Shaping a nanobody against a 2Fe-2S ferredoxin

The starting design is a 126-residue nanobody (VHH) that sits against a loop and a neighbouring strand of its target, a 2Fe-2S ferredoxin from Cytophagales. Every structure here, and every rise, fall or standstill in binding, is computed rather than measured.

Target: MPKITIKNLNNQEVDLYDPNKSVLQHLGEAYIDWMQACGGKGRCTTCAMVVHNGTQYLNVLTAAEEKFKNLGRLNSNQRLACQCVASGDIVISTPEKYQLPHVNYSDN

Starting design: EVQLVESGGGLVQPGGSLRLSCAASGRTSSIFAMAWFRQAPGQEREFVAGIKWRGSGTLYADSVRGRFTNSRDNSKNTLYLQMNSLRAEDTAVYYCAATTRLRIRNPRREENYDYWGQGTLVTVSS

Computed backbone of the complex, before any changes:
């Protein structure tokens, strides 16, 4: 079964058990707090994730991701978790600017 | 230590409703998440619904989505399961479960839960 590893949450692993659900949906269903100001609708960048490994397992950039990339609001090493489905193992982290104040992030 | 006591089981007609309660006691401030599981005779125990004990987060098995509602009252340390539109296949012993682990890989898996109630029987029969 493919998995998500979240580096800056102490390498917490989350199972990717439904290939039709987004990365953000999987994070939420594992009770992971992740910023999503627009509710995961691709209308903001707050659900951004840094992708360290496994980019080849993600779908191509969506129109929403291309828009924010062209505006300089989504970095080249970032994807929107609400716009991504993963078919293999990925390693991600929460970008510093979207970290939640009540969550204890790790340095790894 | 966490102790869990379920109540509210009984006999109900198909299409009827029932509300289960699970009272938690002991070191309840340590609870991260709670869940309902059920076991029909001769079957493996299966996940029904789960809830993050603080903050937001709830899950449902596909077989109960739209019919069952999970909720909590943190002032009473009680988890509820409202079961509507009951069917014969919902007949089972229903178990309340809790975990104090802060990091769980898949909340639907029973191995994440260290604390279990005794179960309450729900029978759906005409």
């Amino acid at each position: 079964m493919p998995k998500i590893t979240i580096k800056n949450l102490n390498n917490q692993e989350v199972d990717l058990y439904d290939p039709n659900k987004s990365v953000l949906q999987h994070l939420g269903e594992a009770y992971i707090d992740w910023m999503q100001a627009c509710g995961g609708k691709g209308r903001c960048t707050t659900c951004a994730m840094v992708v360290h490994n496994g980019t080849q397992y993600l779908n191509v950039l969506t129109a929403a991701e291309e828009k924010f990339k062209n505006l300089g609001r989504l970095n080249s090493n970032q994807r929107l978790a609400c716009q991504c489905v993963a078919s293999g193992d990925i390693v991600i982290s929460t970008p510093e600017k979207y970290q939640l104040p009540h969550v204890n992030y790790s340095d790894n | 230590e966490v102790q869990l006591v379920e109540s509210g089981g009984g006999l109900v007609q198909p299409g009827g409703s029932l509300r289960l309660s699970c009272a938690a006691s002991g070191r309840t401030s340590s609870i991260f998440a709670m869940a309902w599981f059920r076991q029909a005779p001769g079957q493996e125990r299966e996940f029904v619904a789960g809830i993050k004990w603080r903050g937001s987060g709830t899950l449902y098995a596909d077989s109960v989505r739209g019919r069952f509602t999970n909720s909590r009252d943190n002032s009473k340390n009680t988890l509820y399961l409202q079961m509507n539109s009951l069917r014969a296949e919902d007949t089972a012993v229903y178990y309340c479960a809790a975990t104090t682990r802060l990091r769980i890989r898949n909340p639907r898996r029973e191995e994440n839960y260290d604390y279990w109630g005794q179960g309450t029987l729900v029978t759906v029969s005409s």

Numbering is sequential along each chain, with no antibody scheme. Binder F32 and A33 (CDR1), K52 and L59 (CDR2), and I104 and P107 (CDR3) surround target Y31, which also hydrogen-bonds to the binder's backbone at I51. Salt bridges join binder K52 to target D33, binder R105 to target E13 and D15, and binder R108 to target E29.

Each candidate changes the binder and is compared with the parent, the best design so far.

1. Problem: Is the target predicted to be bound less tightly after R to H at position 105 and R to A at position 108? Solution: Yes, much less tightly. No reliable pose emerges. These CDR3 arginines pair with target E13, D15 and E29 in the parent, and mostly neutral histidine and small alanine probably cannot replace them, though neither change is tested alone.

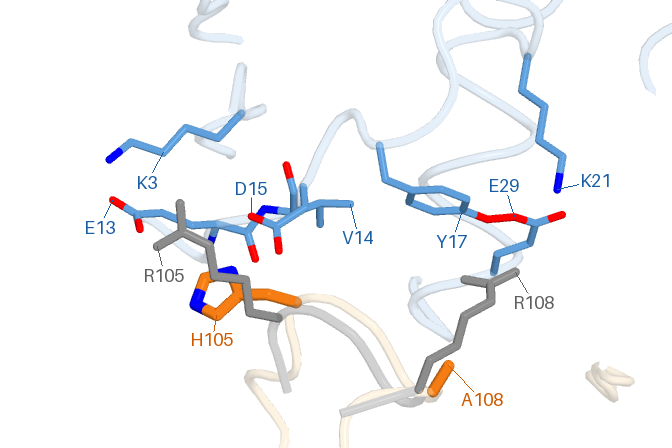
R to H at 105 and R to A at 108 near target E13, D15 and E29, with old side chains gray, new ones orange and target residues blue. The close-ups each come from a single predicted structure, whose polar contacts are dashed; the text counts only contacts that most of the models share.

2. Problem: If R to Y at position 103 and R to L at position 105 were the only differences from the parent, would predicted binding remain the same? Solution: No, it would decrease. The placement becomes uncertain. The parent's R103 rests on target N10 and Q12, and leucine cannot form R105's salt bridges, so either change could be responsible.

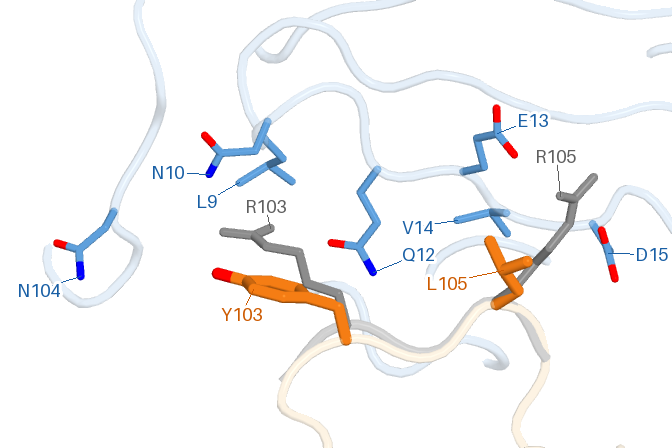
R to Y at 103 and R to L at 105 beside target N10, Q12, E13 and D15.

3. Problem: With F to S at position 32, is modelled binding tightened or loosened? Solution: Loosened, by the look of it. The model cannot place this candidate confidently. Binder F32 lies against target Y31, and a small polar serine presumably leaves that ring less covered.

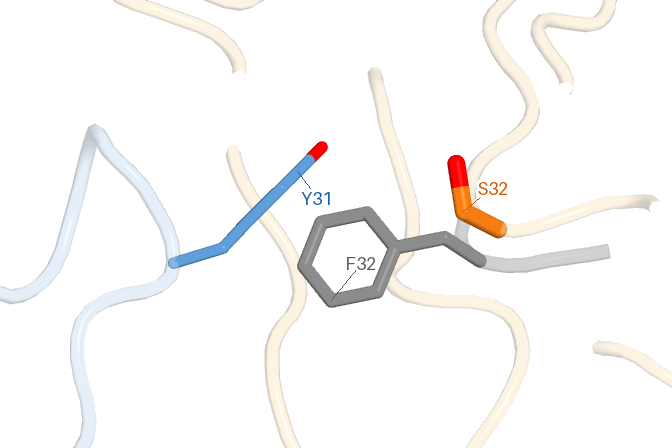
F to S at 32 beside target Y31.

4. Problem: Do F to P at position 32 and G to F at position 50 weaken or strengthen predicted binding? Solution: They weaken it greatly. No dependable pose results. Proline removes an aromatic partner of target Y31, while phenylalanine may crowd a CDR2 spot where glycine only grazes that tyrosine.

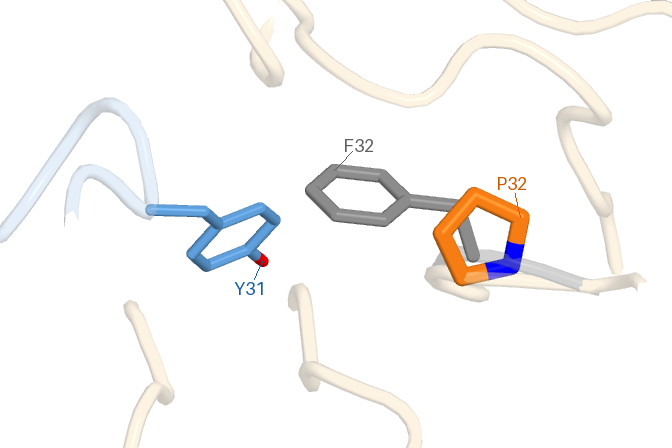
F to P at 32 near target Y31, laid onto the parent's pose.

5. Problem: Would A to L at position 33 with I to S at position 104 be a predicted gain or loss? Solution: A large loss. The pose is unresolved. Both original residues touch target Y31, so added bulk on one side, lost nonpolar surface on the other, or both may spoil its fit.

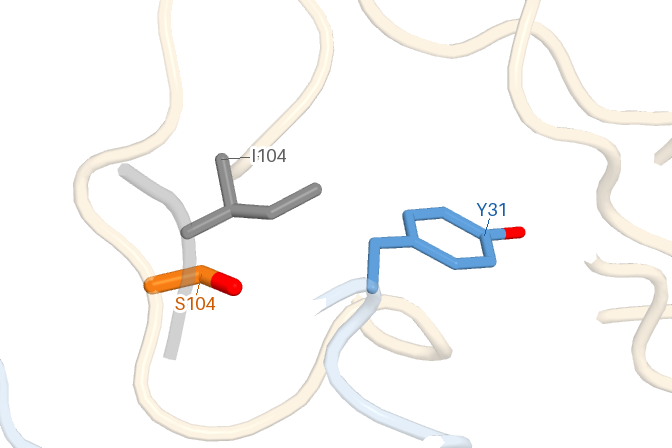
I to S at 104 near target Y31, laid onto the parent's pose.

6. Problem: Predicted gain, loss or no change from I to L at position 51 and G to N at position 57? Solution: Gain, and this candidate becomes the parent. Binder L51 keeps the backbone hydrogen bond to target Y31. Where glycine hardly reached, N57 leans on Y31 and hydrogen-bonds to the backbone of target G28, although binder L59 leaves Y31. The new CDR2 contacts may help, but the two changes cannot be separated.

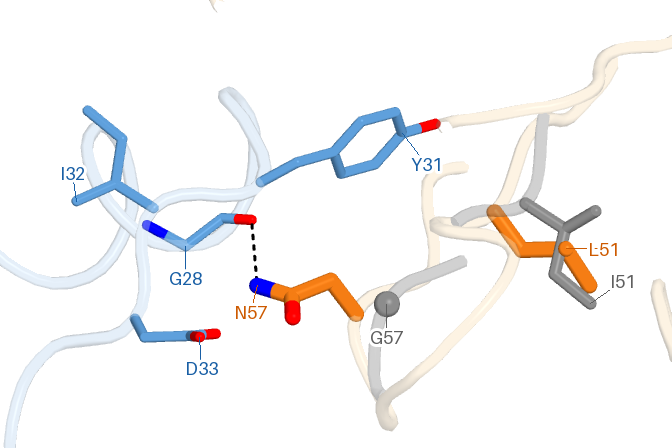
I to L at 51 and G to N at 57 near target G28 and Y31.

7. Problem: Is the target expected to be bound less tightly after A to V at position 33? Solution: Yes, less tightly. Valine still touches target Y31 and binder L59 regains it, but binder F32 and I104 lose their contacts with it, and L51 its hydrogen bond. The branched side chain seems to nudge the tyrosine out of place.

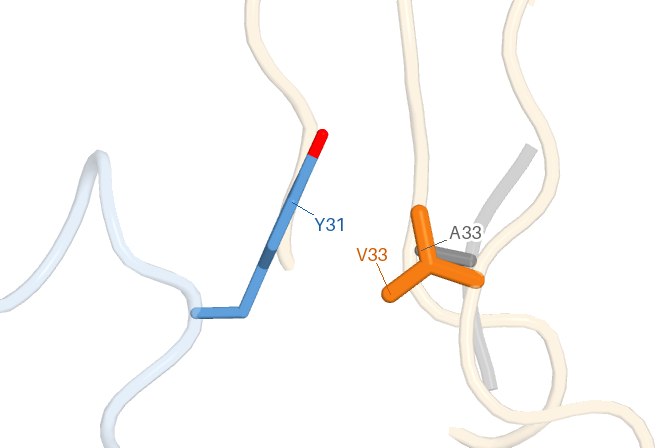
A to V at 33 beside target Y31.

8. Problem: If only G to S at position 50 and R to N at position 108 set a candidate apart, would computed binding stay the same? Solution: No, it would fall sharply. No trustworthy pose appears. Asparagine is uncharged and probably too short to replace R108's links to target E29 and Y17, while serine may intrude near target Y31.

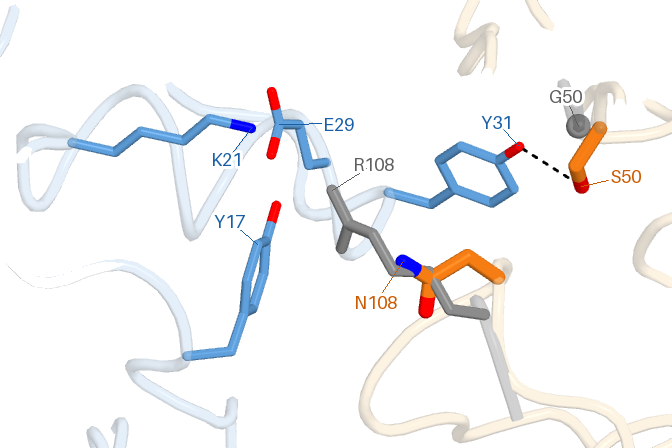
G to S at 50 and R to N at 108 near target Y17, E29 and Y31.

9. Problem: With F to P at position 32 alone, is predicted binding tightened or loosened? Solution: Greatly loosened, it appears. The pose is again uncertain, so this change is damaging even without candidate 4's change at 50. Proline offers target Y31 no aromatic ring and may also distort CDR1.

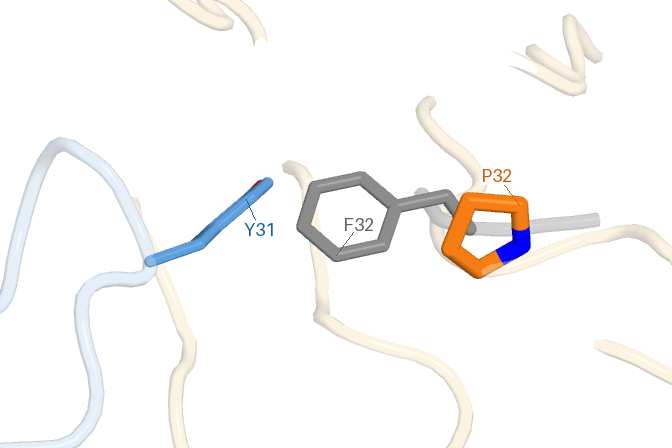
F to P at 32 beside target Y31.

10. Problem: Does N to R at position 106 weaken or strengthen modelled binding? Solution: It weakens it. In CDR3, the contact with target D15 gains a salt bridge, and binder L59 returns to target Y31. However, binder R108 loses both its hydrogen bond and its packing with target Y17, a cost that may outweigh the new charge pair.

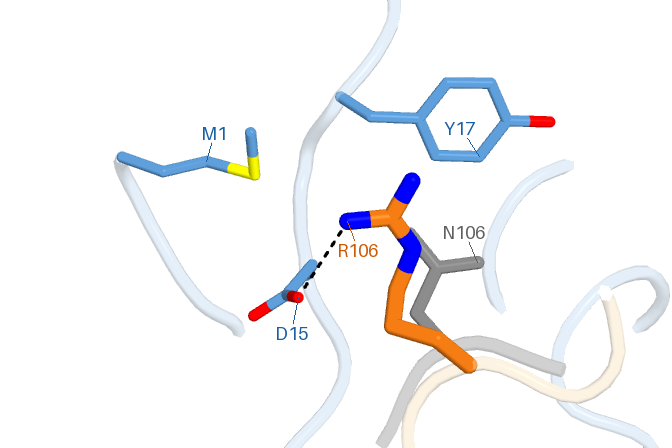
N to R at 106 near target D15 and Y17.

11. Problem: Would I to L at position 104 be a computed gain or loss? Solution: A gain, making this the parent. Both side chains lie against target Y31, and binder R103 loses contact with target N10, so the contacts do not explain the result. Leucine's different branching may simply fit the ring better.

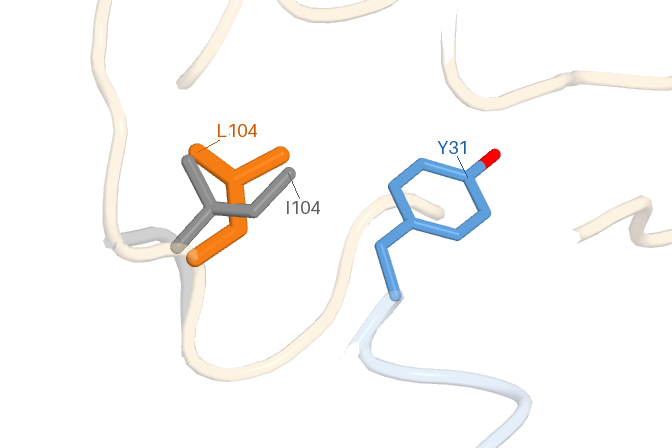
I to L at 104 beside target Y31.

12. Problem: Modelled gain, loss or no change from F to L at position 32 and P to V at position 107? Solution: A large loss. There is no convincing pose. The parent's F32 meets target Y31, and its P107 covers target E29, A30 and Y31. Both replacements are nonpolar, which suggests that shape matters at one or both sites.

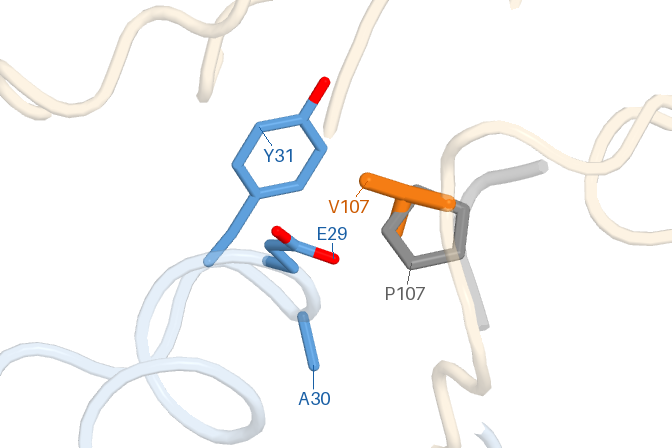
P to V at 107 near target E29, A30 and Y31.

13. Problem: Is the target predicted to be held less tightly after G to M at position 50 and R to F at position 105? Solution: Yes, far less tightly. The candidate has no settled placement. Phenylalanine cannot form R105's salt bridges to target E13 and D15, and methionine may crowd target Y31, but their shares are unknown.

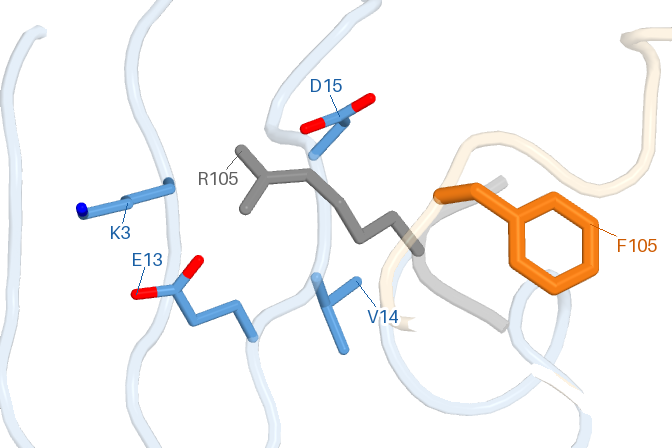
R to F at 105 near target E13 and D15, laid onto the parent's pose.

14. Problem: If N to R at position 106 and P to A at position 107 were the only differences, would predicted binding remain the same? Solution: No, it would increase, and both changes enter the parent. Binder R106 lies on target Y17, which asparagine only brushed. Unlike proline, A107 has a backbone NH, and it bonds to the backbone of target E29 while keeping contact with Y31.

Binder L104 gains a backbone hydrogen bond to target Q12 and L59 returns to target Y31, though N57 and R108 lose their hydrogen bonds to target G28 and Y17. Since R106 alone hurt an earlier parent, alanine is the likelier contributor, but it is not isolated.

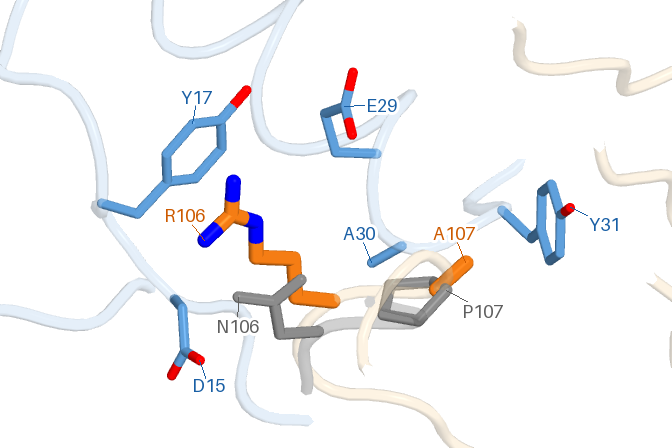
N to R at 106 and P to A at 107 near target Y17, E29 and Y31.

15. Problem: With L to P at position 59, is computed binding tightened or loosened? Solution: Loosened, seemingly. Proline still meets target E29 and Y31, and binder R106 reaches target M1 and D15. But binder L51 loses its hydrogen bond to Y31, and binder R65 nears the similarly charged target K21. Proline may be distorting CDR2.

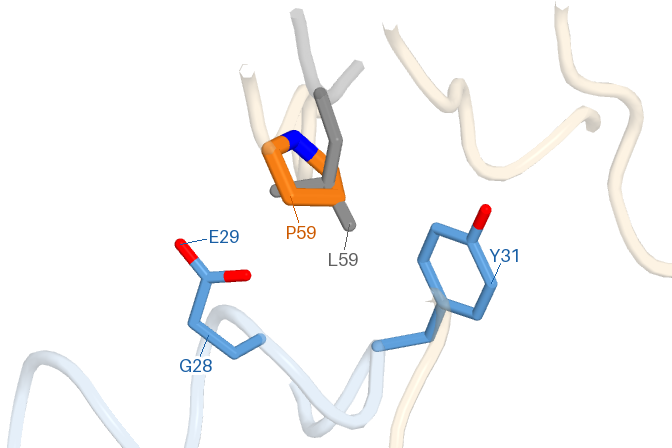
L to P at 59 near target E29 and Y31.

16. Problem: Do A to V at position 33 and A to P at position 107 weaken or strengthen expected binding? Solution: They weaken it substantially. Valine stays on target Y31, but proline trades that contact and the backbone bond to target E29 for packing on target Y17, E29 and A30. Binder L51 also loses its bond to Y31, so both changes plausibly disturb this loop's fit.

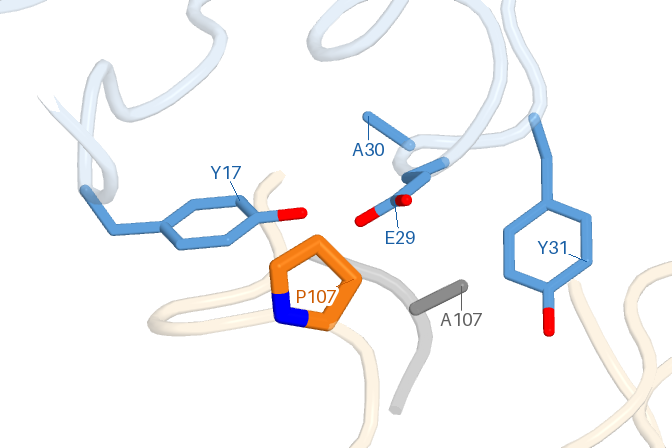
A to P at 107 near target Y17, E29, A30 and Y31.

17. Problem: Would A to V at position 33 alone be a predicted gain or loss for this parent? Solution: A large loss, even with A107 intact. Valine touches target Y31, but binder F32 and L104 come away from it, and binder K52 loses its bond to the tyrosine's backbone. As in candidate 7, space looks too tight for valine.

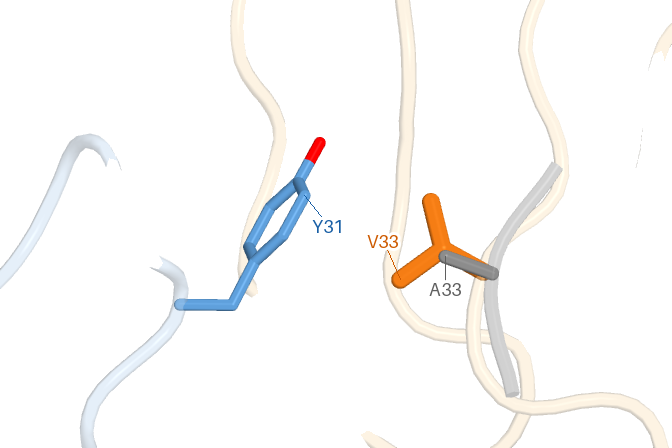
A to V at 33 next to target Y31.

18. Problem: Computed gain, loss or no change from L to E at position 59? Solution: A large loss. Glutamate keeps leucine's contacts and adds target G28, but sets a negative charge beside target E29, probably causing repulsion. Binder R108 also approaches the positive target K21, and binder R105 stops packing on target D15.

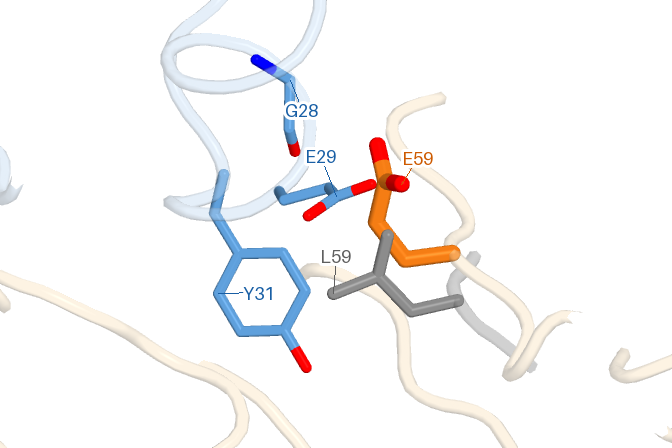
L to E at 59 near target G28, E29 and Y31.

19. Problem: Is the target modelled as less tightly bound after L to P at position 59 and A to P at position 107? Solution: Yes, much less tightly. Binder P59 retains leucine's contacts and binder D62 pairs with target K21, but the binder's backbone bonds from 107, 51 and 104 to target E29, Y31 and Q12 vanish. The drop exceeds that from P59 alone, suggesting that 107 prefers alanine.

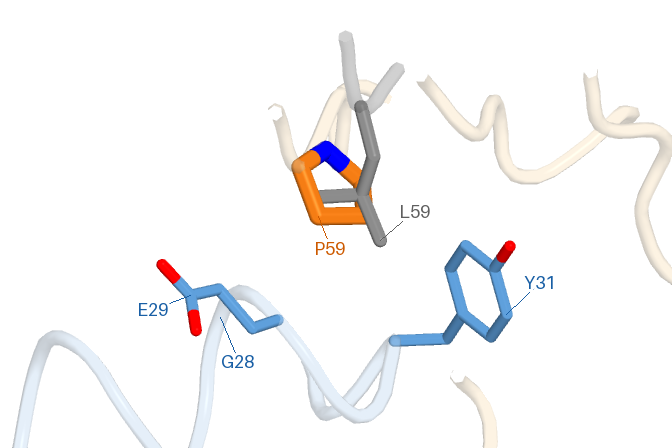
L to P at 59 beside target G28, E29 and Y31.

Candidate 14 is the best overall, with a confidently modelled interface and far better predicted binding than the start. It carries L51, N57, L104, R106 and A107.

Final design: EVQLVESGGGLVQPGGSLRLSCAASGRTSSIFAMAWFRQAPGQEREFVAGLKWRGSNTLYADSVRGRFTNSRDNSKNTLYLQMNSLRAEDTAVYYCAATTRLRLRRARREENYDYWGQGTLVTVSS

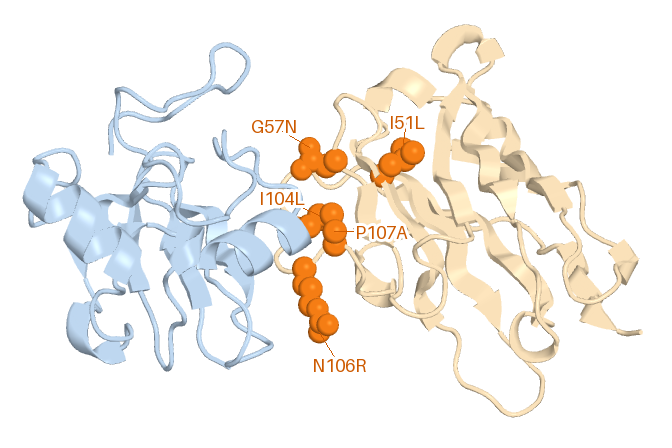
The final complex, with the target pale blue, the binder pale orange and side chains that differ from the start as orange spheres.

What this target wants

Above all, the predictions favor a close fit around target Y31: aromatic F32, small A33 and nonpolar L59 and L104 on the binder, with N57 alongside and hydrogen bonds from K52 and the backbone of L51. They also favor alanine at binder 107, whose backbone can bond to target E29, accompanied by R106 against target Y17.

Around this core, the favored design sets positive side chains against the target's acids: binder K52 at D33, R105 at E13 and D15, and R108 at E29. Every candidate replacing R105, R108 or the binder's G50 fares worse, though always with a second change present.

The predictions argue against serine or proline at binder 32, extra bulk at 33, and proline or negative charge at 59. They also warn against adding a salt bridge at the expense of neighbouring contacts.